Biochemist: This site asks a binder to satisfy the polar backbone of a β-strand while accommodating a mixture of hydrophobic and charged side chains, with lysine and arginine prominent. The target is a ribosomal subunit interface protein from Bacteroidota.

The target sequence is: MKVQIHSIHFDADKALLEFIDSKLHKLETFNDTLISSNVFLRIEKNDERENKLVEIKIHMPGKELFAKRNATSFEAATDEVVEALRRQILKVHA

The starting design, an 86-residue minibinder, is: QLVVLGVRAEPDEVTVAVRRVRDGRYATATLEFEEEDDDGDDYFAGQYTESAEPPPPLPPPSPPYSPRTRRRIRRAIEFLRERFLQ

The two are predicted to dock like this:
């Protein structure tokens, strides 16, 4: 699965990009028809503690899966989004 | 312009199917929400499909809906407008 990561108005460090890439590639163990994913990273300007936003869209044949979460860190938001996507992936087979 | 064909509303999840008037194509969005968070209607996960053929039938809209369910249906319709209408 091809992974593209877009950081909006900031530069994400290499460790974060590798973390996200690794988490998304693990989703392929649950479904081998995943084609690509687009990751959107944003810091919201509302001064809230949970202002790190992660949105991930996964493209597969005939369908798009998506999840959006915010958290105090991009890593925490990514974990929440990936778990939500895992549940959506399992629903595709059910 | 989208025409709503059907709505399935469940405690944590809404599904909306629509038809686009300009070319007759169809789309369906299923959005899953956090149950306990009234402001969590911005935090969702789900699936989107688009097709030239009609989707599997959903029940027609059956109001009245609770205020929470109405917000979630509106959120799903907004998602479809952004994704399917451009």
């Amino acid at each position: 699965m091809k992974v593209q990561i877009h950081s909006i108005h900031f530069d994400a460090d290499k460790a974060l990009l590798e973390f996200i890439d690794s988490k998304l590639h693990k989703l392929e163990t649950f479904n081998d028809t995943l084609i690509s994913s687009n990751v959107f990273l944003r810091i919201e300007k509302n001064d809230e503690r949970e202002n790190k936003l992660v949105e991930i869209k996964i493209h597969m044949p005939g369908k798009e899966l998506f999840a959006k979460r915010n958290a105090t860190s991009f890593e925490a938001a990514t974990d929440e989004v990936v778990e939500a996507l895992r549940r959506q992936i399992l629903k595709v087979h059910a | 312009q989208l025409v709503v064909l059907g709505v399935r509303a469940e405690p944590d999840e809404v599904t909306v199917a629509v038809r686009r008037v300009r070319d007759g194509r169809y789309a369906t969005a299923t959005l899953e929400f956090e149950e306990e968070d009234d402001d969590g209607d911005d935090y969702f996960a789900g699936q989107y499909t688009e097709s030239a053929e009609p989707p599997p039938p959903l029940p027609p809209p059956s109001p009245p809906y609770s205020p929470r369910t109405r917000r979630r249906i509106r959120r799903a319709i907004e998602f479809l407008r952004e994704r399917f209408l451009q």

How do the two fit together?

Structural biologist: Every structure and outcome we discuss is computed, and none comes from a binding experiment. The binder's fourth strand pairs with a target strand, its Phe44, Gly46 and Tyr48 making backbone hydrogen bonds to the target's Lys68, Phe66 and Glu64, respectively. Around that pairing, the binder's Glu13, Glu32, Glu34 and Arg83 form salt bridges with the target.

Biochemist: With the starting design as the current lead, what does the binder mutation Ala45Tyr do?

Structural biologist: Predicted affinity decreases sharply. Ala45, on the fourth strand, rests its methyl group against the target's Ala67. The mutant cannot be placed on the target with confidence, so I can only infer that the ring is too bulky there.

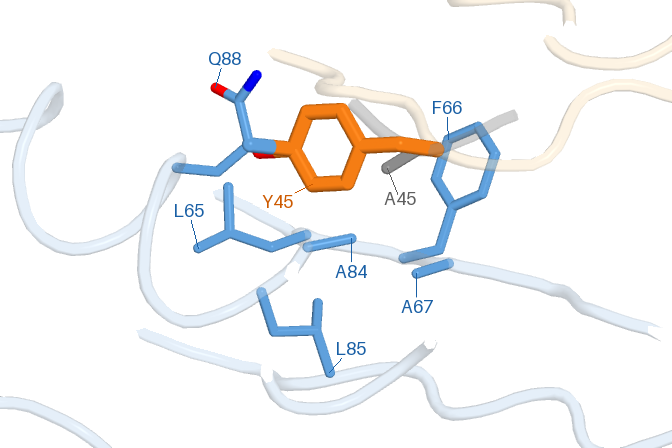
Ala45Tyr, with the old side chain in gray, the new one in orange and target residues including Ala67, Ala84 and Gln88 in blue. Dashes in these pictures mark polar contacts in a single prediction; the text follows the consensus of the predictions, so the two can differ.

Biochemist: What about Tyr48Asn, farther along that strand?

Structural biologist: Predicted affinity is about the same. Asparagine gives up the ring's packing against the target's Glu64 but retains the backbone hydrogen bond to it, which suggests that the backbone matters more here. The current lead keeps its tyrosine.

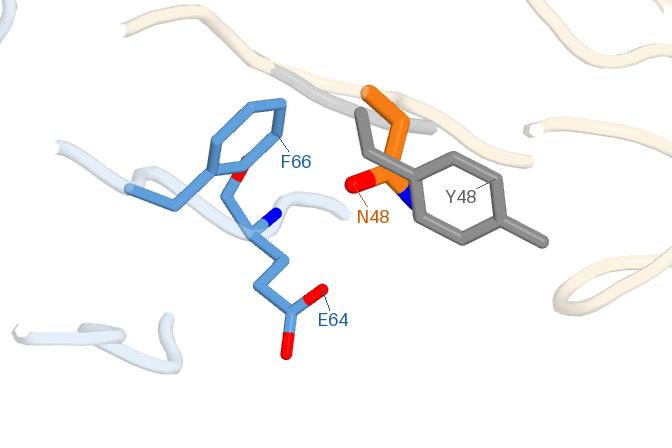
Tyr48Asn beside the target's Glu64 and Phe66.

Biochemist: And Gly46Thr?

Structural biologist: That brings a large decrease in predicted affinity. Gly46 pairs with the backbone of the target's Phe66, and with threonine no reliable complex emerges. A side chain that branches so near the backbone may fit poorly at this point in the pairing.

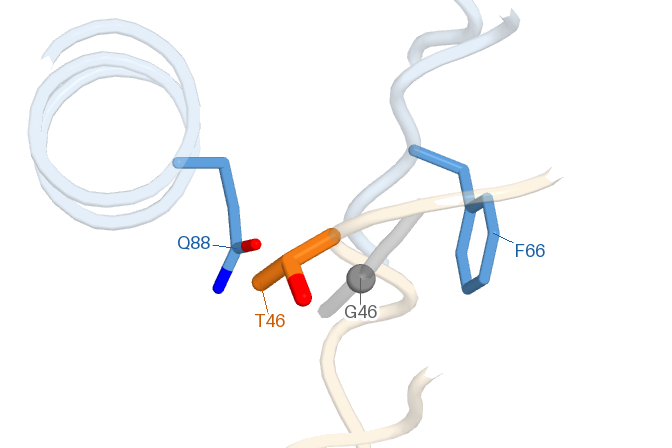
Gly46Thr laid onto the earlier design's pose, with the target's Phe66 and Gln88.

Biochemist: How does Glu32Ser fare, on the binder's third strand?

Structural biologist: It leaves predicted affinity essentially unchanged. Glu32 forms salt bridges with the target's Arg87 and Lys91 and a hydrogen bond with its Gln88. Serine keeps only the hydrogen bond, but the binder's Glu34 picks up a bridge to Arg87, perhaps compensating. The mutation is not carried forward.

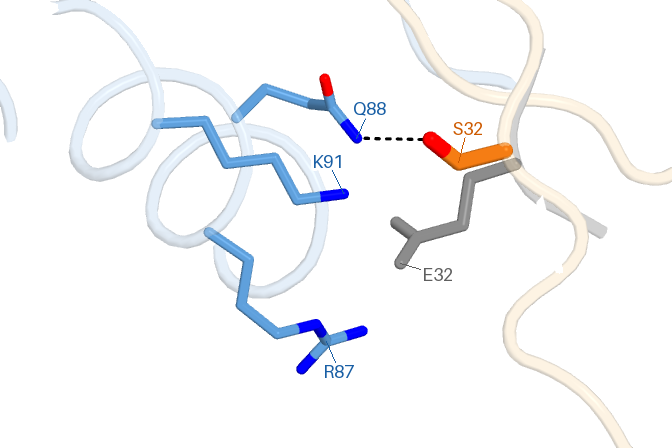
Glu32Ser with the target's Arg87, Gln88 and Lys91.

Biochemist: What happens with Ala45Leu?

Structural biologist: Predicted affinity decreases steeply. Alanine's contact with the target's Ala67 gives way to an uncertain binding arrangement. Leucine is hydrophobic too, so its size is a likelier problem than its polarity.

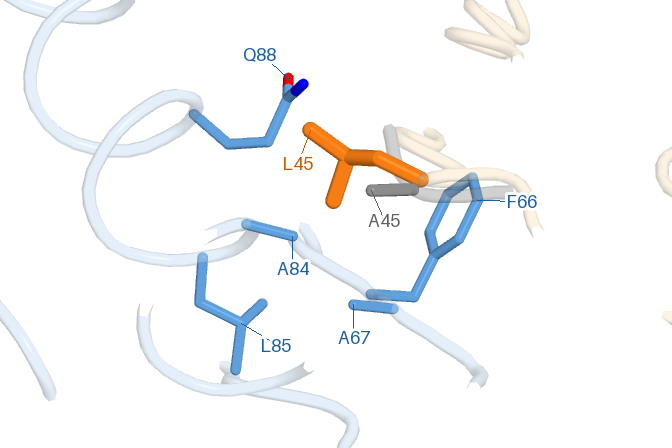
Ala45Leu overlaid on the earlier design's pose, near the target's Ala67, Ala84 and Leu85.

Biochemist: What about Arg83His, in the binder's helix?

Structural biologist: This mutant's predicted affinity decreases. Arginine makes a salt bridge with the target's Glu64, whereas histidine lies against the target's Lys57 and hydrogen-bonds to it. Shorter and mostly neutral, histidine probably cannot make up for the lost charge pair. Arg83 stays.

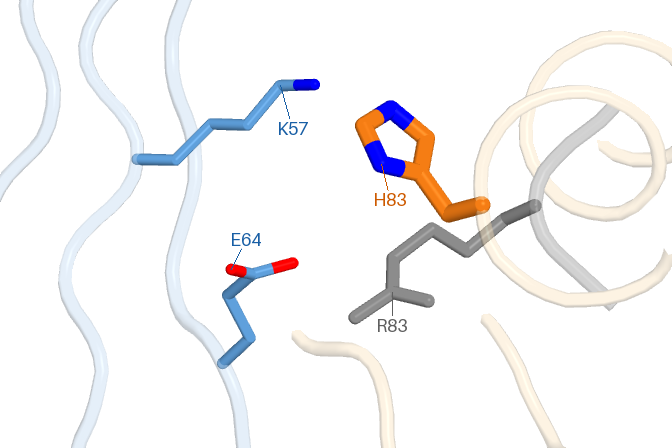
Arg83His with the target's Lys57 and Glu64.

Biochemist: And Glu32Lys?

Structural biologist: Predicted affinity decreases greatly, and the mutant has no dependable docking position. Lysine puts a positive charge where glutamate pairs with the target's Arg87 and Lys91. Since neutral serine is tolerated, repulsion is a better guess than the loss of those bridges alone.

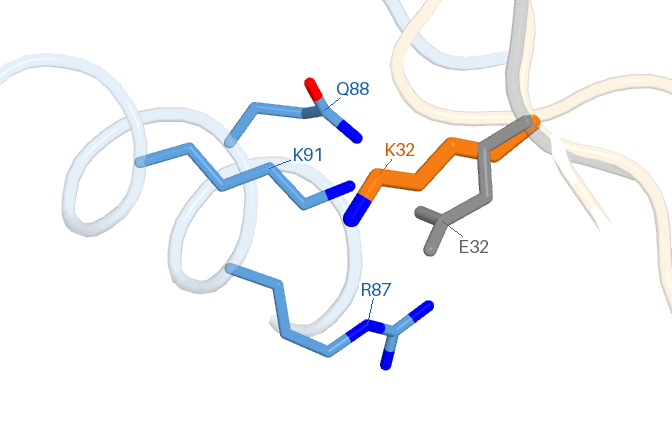
Glu32Lys laid onto the earlier design's pose, beside the target's Arg87, Gln88 and Lys91.

Biochemist: How does Ala45Val compare with the current lead?

Structural biologist: The decrease in predicted affinity is large. No trustworthy structure shows what replaces alanine's contact with the target's Ala67, but even valine's compact branch may be more than this spot accepts.

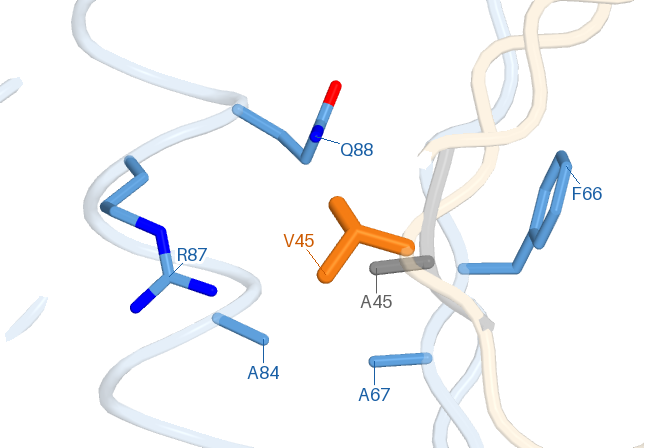
Ala45Val superimposed on the earlier design's pose, with the target's Ala67, Ala84 and Gln88.

Biochemist: What does Gln47Lys do?

Structural biologist: It decreases predicted affinity severely. Gln47, on the fourth strand, lies against the target's Leu65 and hydrogen-bonds to its Lys63 and the backbone of its Gln88. The mutant's placement is unresolved, though a positive charge near the target's Lys63 and Lys91 is plausibly unfavorable.

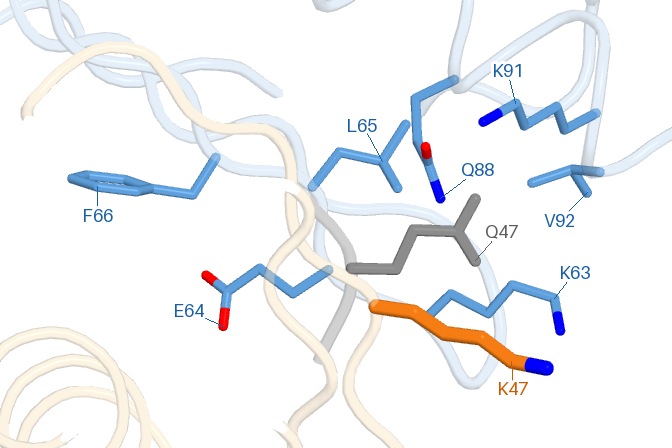
Gln47Lys among the target's Lys63, Leu65, Gln88 and Lys91.

Biochemist: And Gln47Met?

Structural biologist: Predicted affinity increases. Methionine trades glutamine's hydrogen bonds for packing against the target's Lys63, Leu65 and Val92, and a flexible, nonpolar chain seems to suit that patch. Elsewhere, the binder's Glu50 gains a backbone hydrogen bond with the target's Gly62, extending the pairing, while the binder's Glu32 loses its bridge to the target's Lys91. This mutant becomes the current lead.

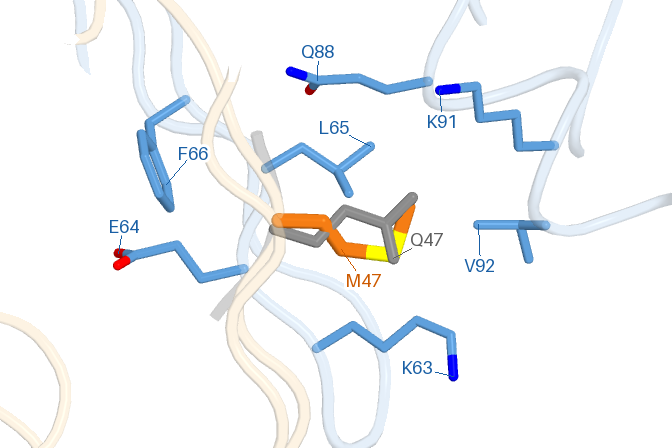
Gln47Met among the target's Lys63, Leu65, Gln88 and Val92.

Biochemist: With Met47 in place, what does Gly46Tyr do?

Structural biologist: It gives an increase in predicted affinity. Glycine's backbone hydrogen bonds to the target's Phe66 and Gln88 persist, and tyrosine adds packing against the target's Glu64 and Phe66, plus a hydrogen bond to Glu64. The binder's Leu31, Tyr43 and Phe79 lose contact with Phe66, so the ring appears to take over their role. Tyrosine branches farther from the backbone than threonine, which may explain the contrast, although those mutants also differ at position 47. The current lead now carries Gly46Tyr/Gln47Met.

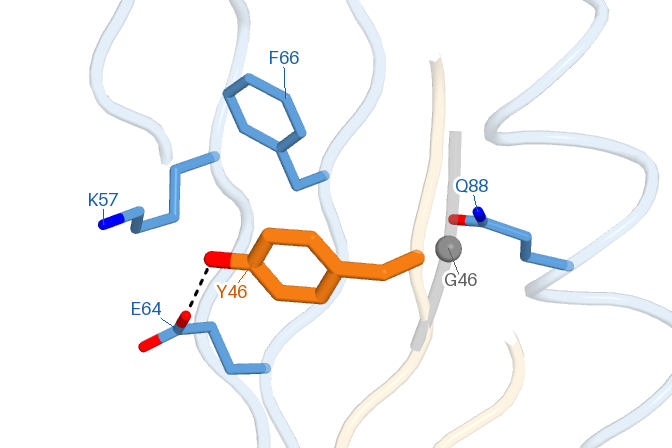
Gly46Tyr with the target's Lys57, Glu64, Phe66 and Gln88.

Biochemist: What about Met47Tyr?

Structural biologist: Predicted affinity decreases sharply. In the current lead, methionine nestles against the target's Leu65, Gln88 and Val92. Tyrosine keeps Leu65 and Val92 but loses Gln88, and the binder's Thr49 loses a hydrogen bond to the target's Lys63. A rigid ring may adapt less well, though these small changes hardly explain so large an effect.

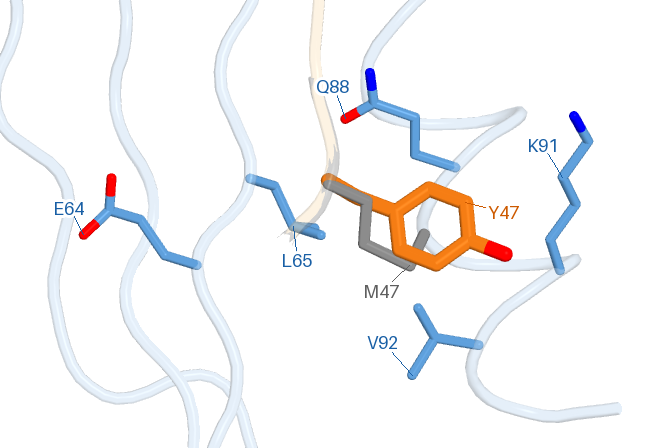
Met47Tyr near the target's Leu65, Gln88 and Val92.

Biochemist: How does Ala45Pro fare?

Structural biologist: There is a large decrease in predicted affinity, with no convincing model of the complex. Where alanine sits against the target's Ala67, proline would restrict the backbone and remove an amide hydrogen, probably distorting the strand.

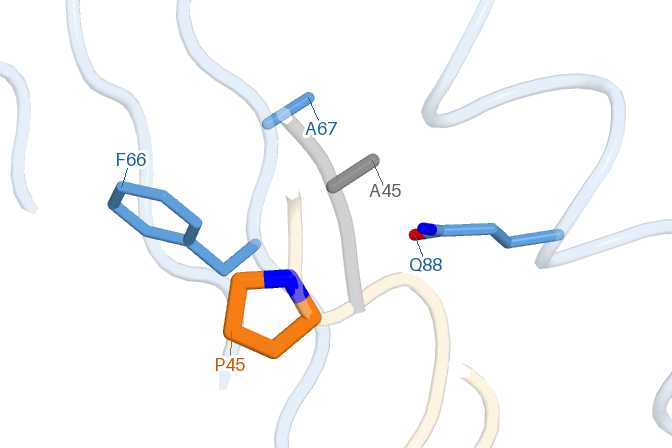
Ala45Pro laid onto the earlier design's pose, with the target's Phe66, Ala67 and Gln88.

Biochemist: And Ala45Tyr, now alongside Tyr46 and Met47?

Structural biologist: Predicted affinity again decreases greatly. This time the contacts can be read: tyrosine leaves the target's Ala67 to lean on its Gln88 and hydrogen-bond to it. The binder's Glu32 loses its links to the target's Arg87 and Gln88, and the binder's Glu13 loses the target's Lys91. A new salt bridge from the binder's Asp42 to the target's Lys68 apparently does not offset this disruption.

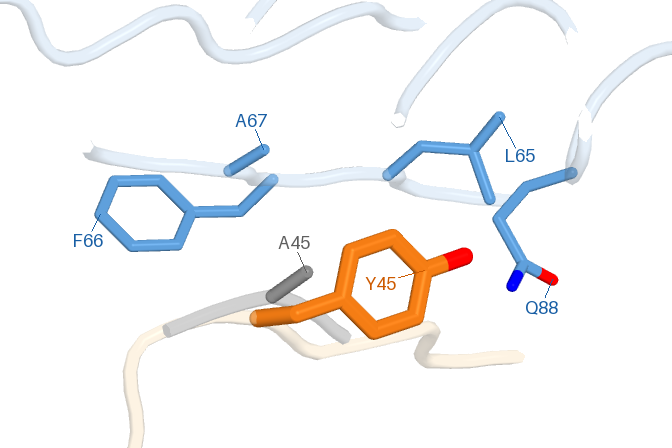
Ala45Tyr with the target's Leu65, Phe66, Ala67 and Gln88.

Biochemist: What happens with Ala45Met?

Structural biologist: Predicted affinity decreases, though less than with tyrosine. Methionine keeps the contact with the target's Ala67 and reaches its Ala84 and Gln88, but the binder's Glu32 loses its hydrogen bond to Gln88. Flexibility may soften the cost of bulk without removing it. Alanine stays.

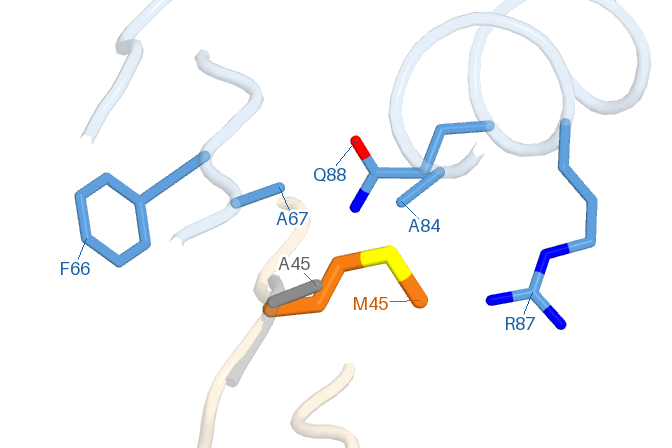
Ala45Met near the target's Ala67, Ala84 and Gln88.

Biochemist: What does Phe44Tyr do?

Structural biologist: Predicted affinity holds about steady. Either residue, on the fourth strand, pairs with the backbone of the target's Lys68 and lies against its Arg69. The added hydroxyl finds no evident partner, and the current lead retains phenylalanine.

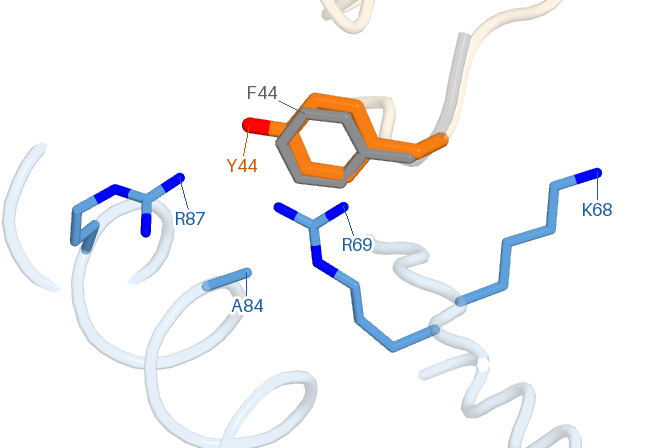
Phe44Tyr with the target's Lys68, Arg69, Ala84 and Arg87.

Biochemist: And Glu13Asp, on the binder's second strand?

Structural biologist: There is no appreciable change in predicted affinity. Glutamate forms a salt bridge with the target's Lys91, which the shorter aspartate only grazes, so that bridge seems to contribute little. The mutation is not kept.

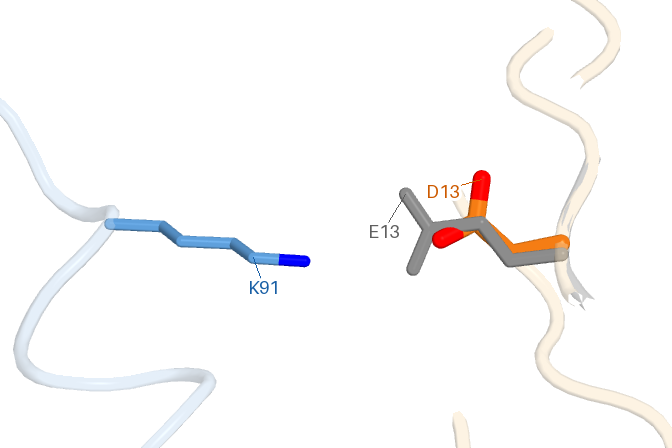
Glu13Asp beside the target's Lys91.

Biochemist: Which design comes out best overall?

Structural biologist: The Gly46Tyr/Gln47Met mutant, which shows a large increase in predicted affinity over the starting design and has a confidently modelled interface.

Its sequence is: QLVVLGVRAEPDEVTVAVRRVRDGRYATATLEFEEEDDDGDDYFAYMYTESAEPPPPLPPPSPPYSPRTRRRIRRAIEFLRERFLQ

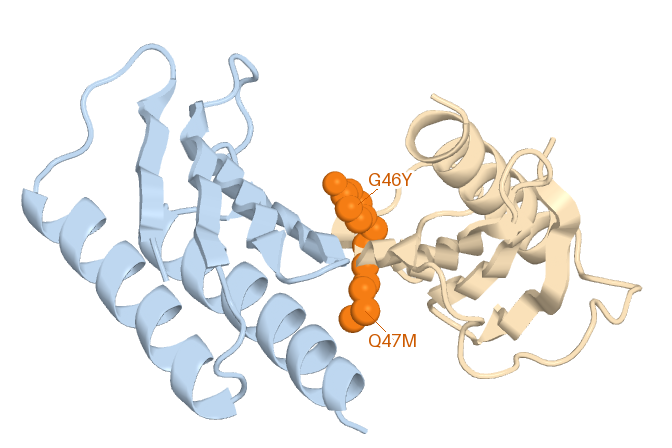
The whole final complex, with the target in pale blue, the binder in pale orange and the side chains changed by Gly46Tyr/Gln47Met as orange spheres.

Biochemist: So what does this target want from a binder?

Structural biologist: The predictions favor a strand, binder positions 44 to 50, whose backbone pairs with the target's Lys68, Phe66, Glu64 and Gly62. Along it, they favor a small alanine at 45 against the target's Ala67, a tyrosine at 46 covering the target's Glu64 and Phe66, and a flexible, nonpolar methionine at 47 against the target's Leu65, Gln88 and Val92. Arginine is preferred to histidine at binder position 83, at least in the starting design. There is more latitude at binder positions 13, 32, 44 and 48, which accept aspartate, serine, tyrosine and asparagine, respectively.

The predictions argue against larger side chains or proline at 45, threonine at 46 and tyrosine at 47. They also disfavor lysine at 32 or 47, where it would face the target's own positive charges.